The target is a DUF35 domain-containing protein from Microbacterium: MTPDEEYWNHCARGELRLQRCDDCGAWLSPPATSCRECLSTRLTWTAASGRATVWSWIRMHRKYFAAPEFAPPYVVGMVLLEEGVRLISSIATPEGIRDPAVEPAVDAPLTLYFDEEPDAEGRRLPRFRLTEA

The starting binder is a nanobody: QVQLQESGGGLVQAGGSLRLSCVASGRISSDNMMVWFRQAPGKERKFVAAILREETYYAESVKGRFTISRDNAKNTVHLQMNSLKPEDTAVYYCHSARPYSIFEYWGKGTQVTVSS

Numbering is sequential along each chain, not an antibody scheme. The site spans target strands bearing Trp55, Met78 and Ile88, a helix bearing Tyr7 and Trp8, and neighbouring loops. All structures and binding effects here are computed, not measured.

## Step 1: positions 95 and 102

Does predicted binding rise after changing the binder's histidine 95 to valine and isoleucine 102 to asparagine? No, it falls. Position 95 loses target Met78 and Ile88. The pose shifts, and Asn102 hydrogen-bonds to target Tyr7 and Ile88, leaving the hydrophobic patch around Leu18 and Val85. Either loss could be responsible.

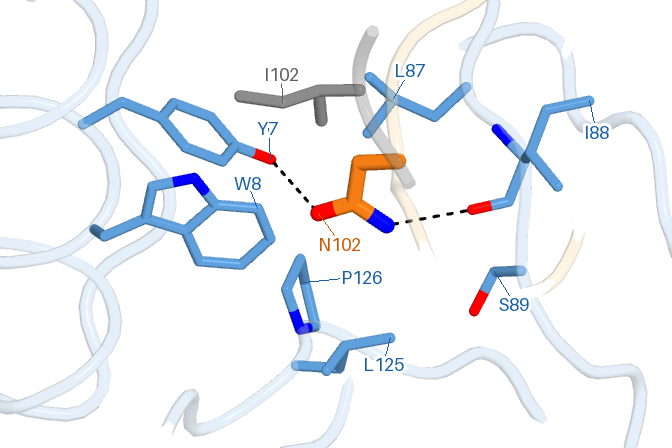
Isoleucine 102 (gray, overlaid on the new pose) to asparagine (orange), with target residues including Tyr7 and Ile88 in blue. Here and below, any dashes link polar atoms that lie close in one sampled model; the text counts only contacts that most of the models share.

## Step 2: positions 100 and 103

What is the expected affinity change for tyrosine 100 to isoleucine with phenylalanine 103 to leucine? A large decrease. Tyr100 had rested against target Trp8, Leu125 and Pro126, and Phe103 against target Pro3, Asp4 and Pro31. The variant cannot be placed reliably, and either ring may matter.

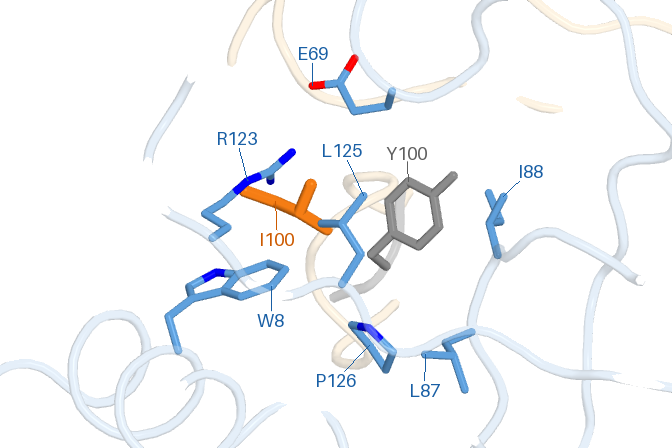
Tyrosine 100 to isoleucine, overlaid on the earlier pose near target Trp8 and Leu125.

## Step 3: positions 33 and 105

Would methionine 33 to lysine with tyrosine 105 to isoleucine give the target a stronger partner than the running best? No, a far weaker one is predicted. The original residues touch target Ile88 and Pro30, respectively. Charge beside Ile88 may be costly, but no dependable pose emerges to show it.

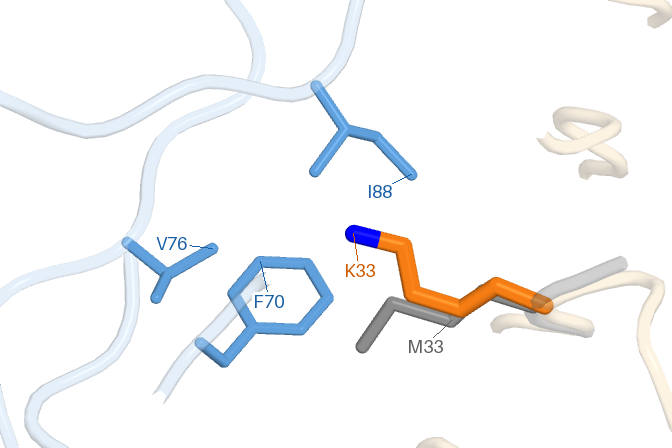
Methionine 33 to lysine, overlaid on the earlier pose near target Phe70 and Ile88.

## Step 4: position 100

Could tyrosine 100 to aspartate give the binder a tighter hold? No, the modelled hold is much looser, and the pose uncertain. A short, charged side chain probably cannot replace the ring's packing against target Leu125 and Pro126.

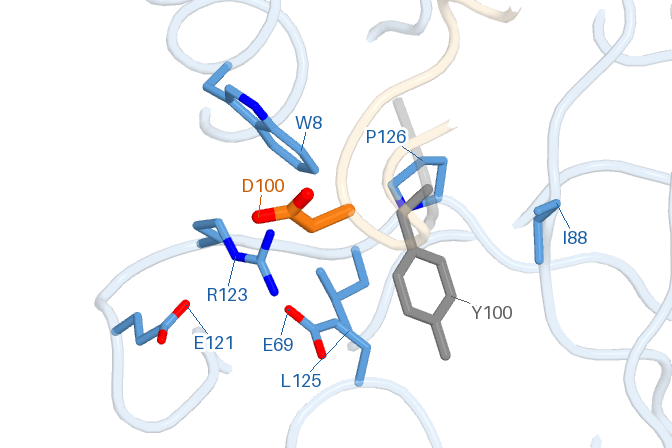
Tyrosine 100 to aspartate, overlaid on the earlier pose near target Leu125 and Pro126.

## Step 5: position 34

Does predicted binding rise after methionine 34 to aspartate? Yes, it rises, and this variant replaces the start as the running best. Neither residue makes lasting target contact. Binder Phe47 newly meets target Trp57, but the contacts offer no direct explanation.

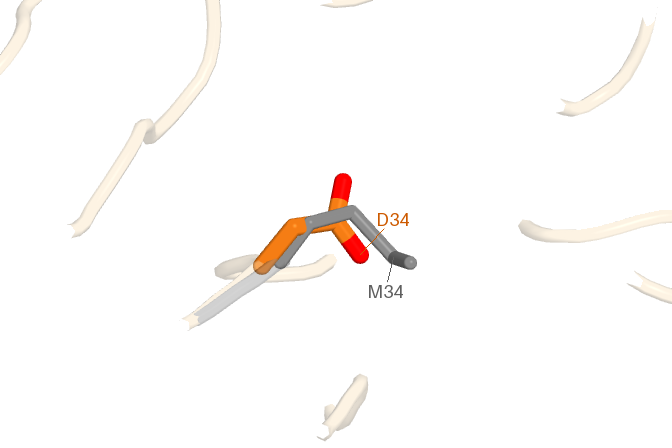
Methionine 34 to aspartate, with no target residue close enough to draw.

## Step 6: position 102

What affinity change is expected from isoleucine 102 to proline? None to speak of, so isoleucine stays. Proline keeps target Tyr7, Leu18 and Pro31 while trading Trp45 and Val85 for Leu87, suggesting that this patch accepts another nonpolar shape.

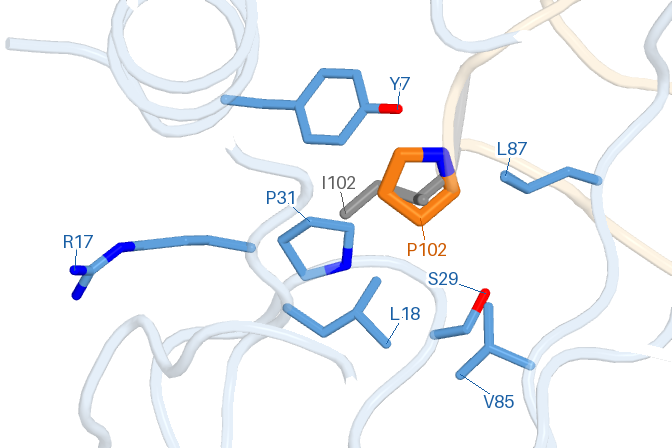
Isoleucine 102 to proline, near target Tyr7, Leu18 and Pro31.

## Step 7: positions 52 and 100

Would leucine 52 to isoleucine with tyrosine 100 to phenylalanine make a stronger partner? No, an equivalent one is predicted, and neither change is kept. Position 52 has no stable contact either way. Phe100 retains the packing and backbone bonds without the hydrogen bond to target Arg127, so the hydroxyl seems dispensable.

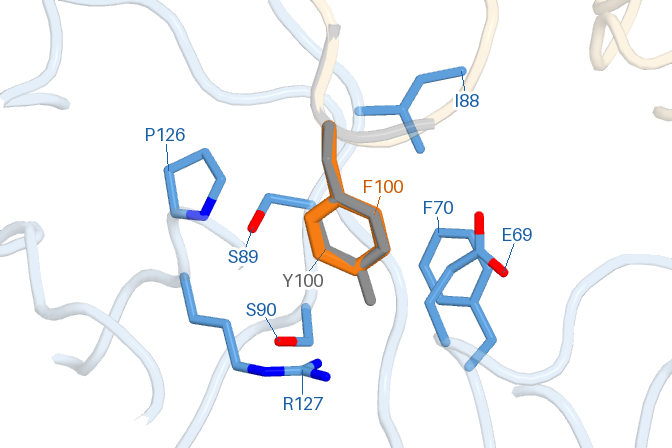
Tyrosine 100 to phenylalanine, near target Ile88 and Arg127.

## Step 8: positions 57 and 102

Could tyrosine 57 to tryptophan with isoleucine 102 to arginine tighten the hold? No, the computed hold is far looser. Either ring at 57 touches target Met60. Arg102 forms a salt bridge with target Asp4 but loses Trp45 and Val85 as the pose moves, suggesting that charge suits this hydrophobic patch poorly.

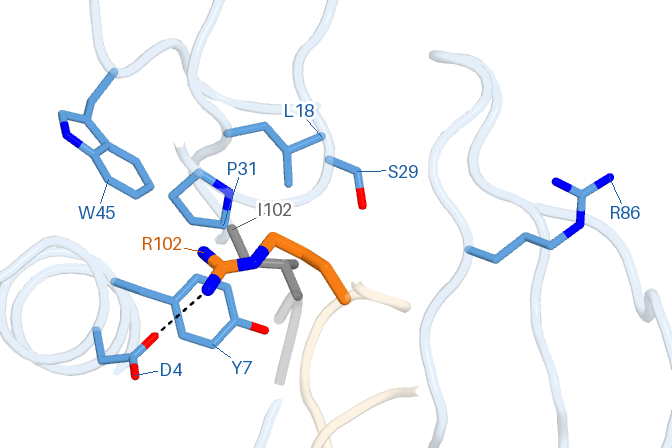
Isoleucine 102 to arginine, near target Asp4, Leu18 and Trp45.

## Step 9: position 33

Does predicted binding rise after methionine 33 to aspartate? No, it falls sharply. Methionine lies against target Met60 and Ile88, whereas aspartate only grazes Ile88. Framework hydrogen bonds to target Trp55 and Ser56 also vanish. This surface apparently prefers a longer, nonpolar side chain.

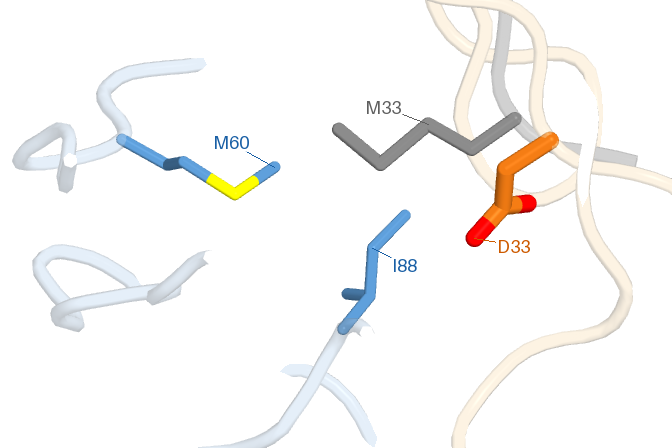
Methionine 33 to aspartate, near target Met60 and Ile88.

## Step 10: positions 98 and 101

What is the expected affinity change for arginine 98 to tyrosine with serine 101 to glycine? A decrease. Tyr98 contacts target Trp8 and Arg123 but gives up a salt bridge to target Glu121. Position 101 remains at the margin. The lost bridge or glycine's flexibility could explain the drop.

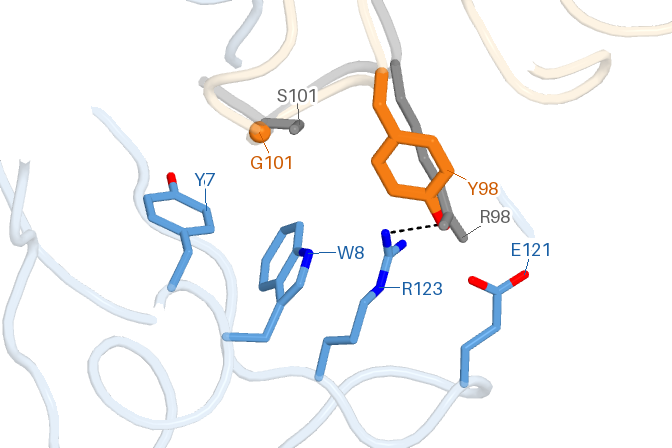
Arginine 98 to tyrosine and serine 101 to glycine, near target Trp8, Glu121 and Arg123.

## Step 11: positions 31 and 52

Would aspartate 31 to serine with leucine 52 to tyrosine give the target a stronger partner? Yes, a stronger one is predicted, and both join the running best. Neither position had steadily engaged the target. Now Tyr52 hydrogen-bonds to target Glu69 and leans on Phe70, a plausible source of the gain, though Ser31 may contribute indirectly.

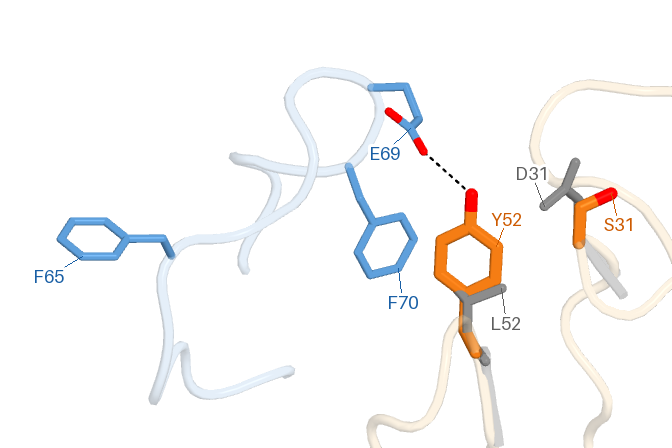
Leucine 52 to tyrosine and aspartate 31 to serine, with target Glu69 and Phe70.

## Step 12: positions 100 and 101

Could tyrosine 100 to glycine with serine 101 to tyrosine tighten the hold? No, the modelled hold loosens greatly. Gly100 keeps its backbone bonds to target Tyr7 and Ile88, but packing against Ser89, Leu125 and Pro126 disappears. Tyr101's closer contact with the target helix apparently cannot compensate.

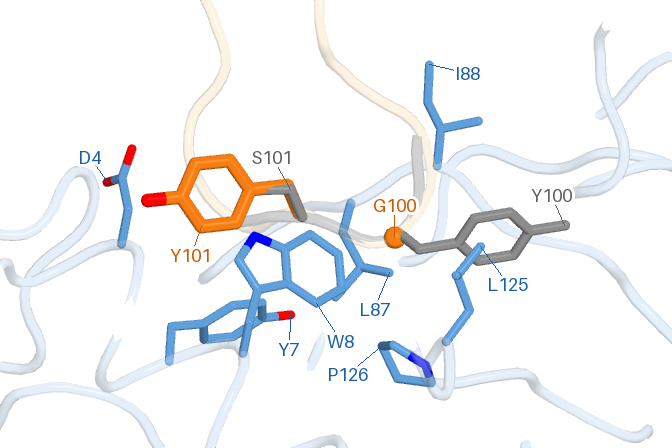
Tyrosine 100 to glycine and serine 101 to tyrosine, near target Tyr7, Trp8 and Ile88.

## Step 13: positions 57 and 59

Does predicted binding rise after tyrosine 57 to phenylalanine and alanine 59 to glycine? No, it stays flat, and the running best stands. The ring still meets target Met60, and position 59 still just brushes target Ile58.

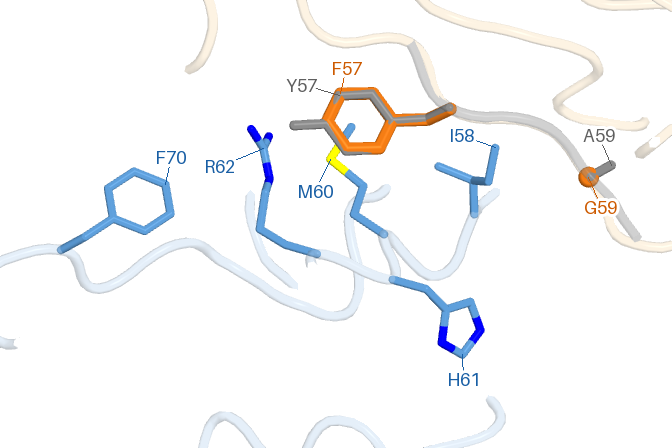
Tyrosine 57 to phenylalanine and alanine 59 to glycine, near target Ile58 and Met60.

## Step 14: positions 100 and 104

What affinity change is expected from tyrosine 100 to tryptophan with glutamate 104 to tyrosine? A decrease. Trp100 adds target Glu69 and Phe70 but loses the Arg127 hydrogen bond, while position 104 swaps target Arg86 for Ser29 and Pro30. Extra bulk may fit poorly, though the contacts leave the cause unclear.

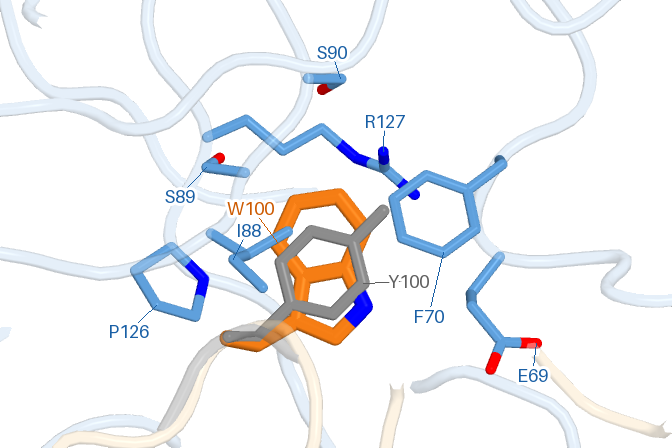
Tyrosine 100 to tryptophan, near target Glu69, Phe70 and Arg127.

## Step 15: positions 104 and 105

Would glutamate 104 to aspartate with tyrosine 105 to phenylalanine make a stronger partner than the running best? Yes, a stronger one is predicted, and both are kept. Position 104 largely withdraws from target Arg86, and 105 releases target Pro30. These thinner contacts do not explain the gain.

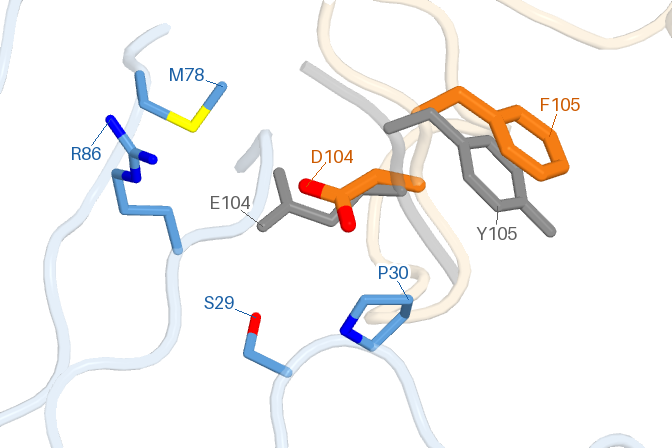
Glutamate 104 to aspartate and tyrosine 105 to phenylalanine, near target Pro30 and Arg86.

## What the target wants

The overall best carries Ser31, Asp34, Tyr52, Asp104 and Phe105, and is predicted to bind far better than the start: QVQLQESGGGLVQAGGSLRLSCVASGRISSSNMDVWFRQAPGKERKFVAAIYREETYYAESVKGRFTISRDNAKNTVHLQMNSLKPEDTAVYYCHSARPYSIFDFWGKGTQVTVSS

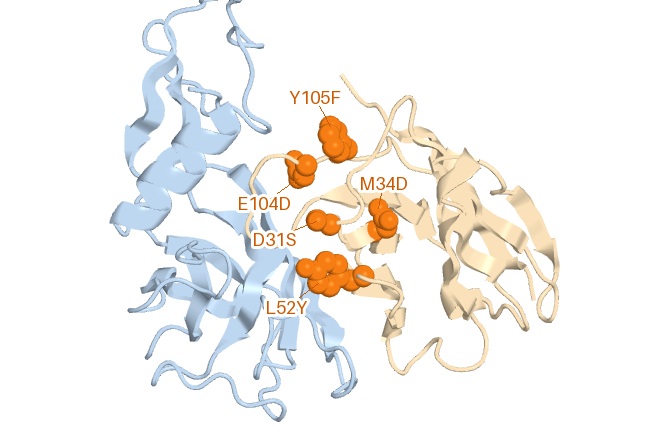
The final complex, with the target pale blue, the binder pale orange and changed side chains as orange spheres.

The predictions favor a binder with tyrosine or phenylalanine at 100, a nonpolar residue at 102 and methionine at 33. Binder Phe37, Arg45, Phe47 and Trp106 cover the target strands around Trp55, though no step tests them.

Evidence from paired changes supports Tyr52 beside target Glu69 and Phe70, Asp104 with Phe105, and keeping binder His95, Arg98 and Phe103. Binder Asp34 is favored without steady contact. The predictions argue against charge at 33 or 100 and, less cleanly, against polar residues at 102 or any loss of the ring at 100.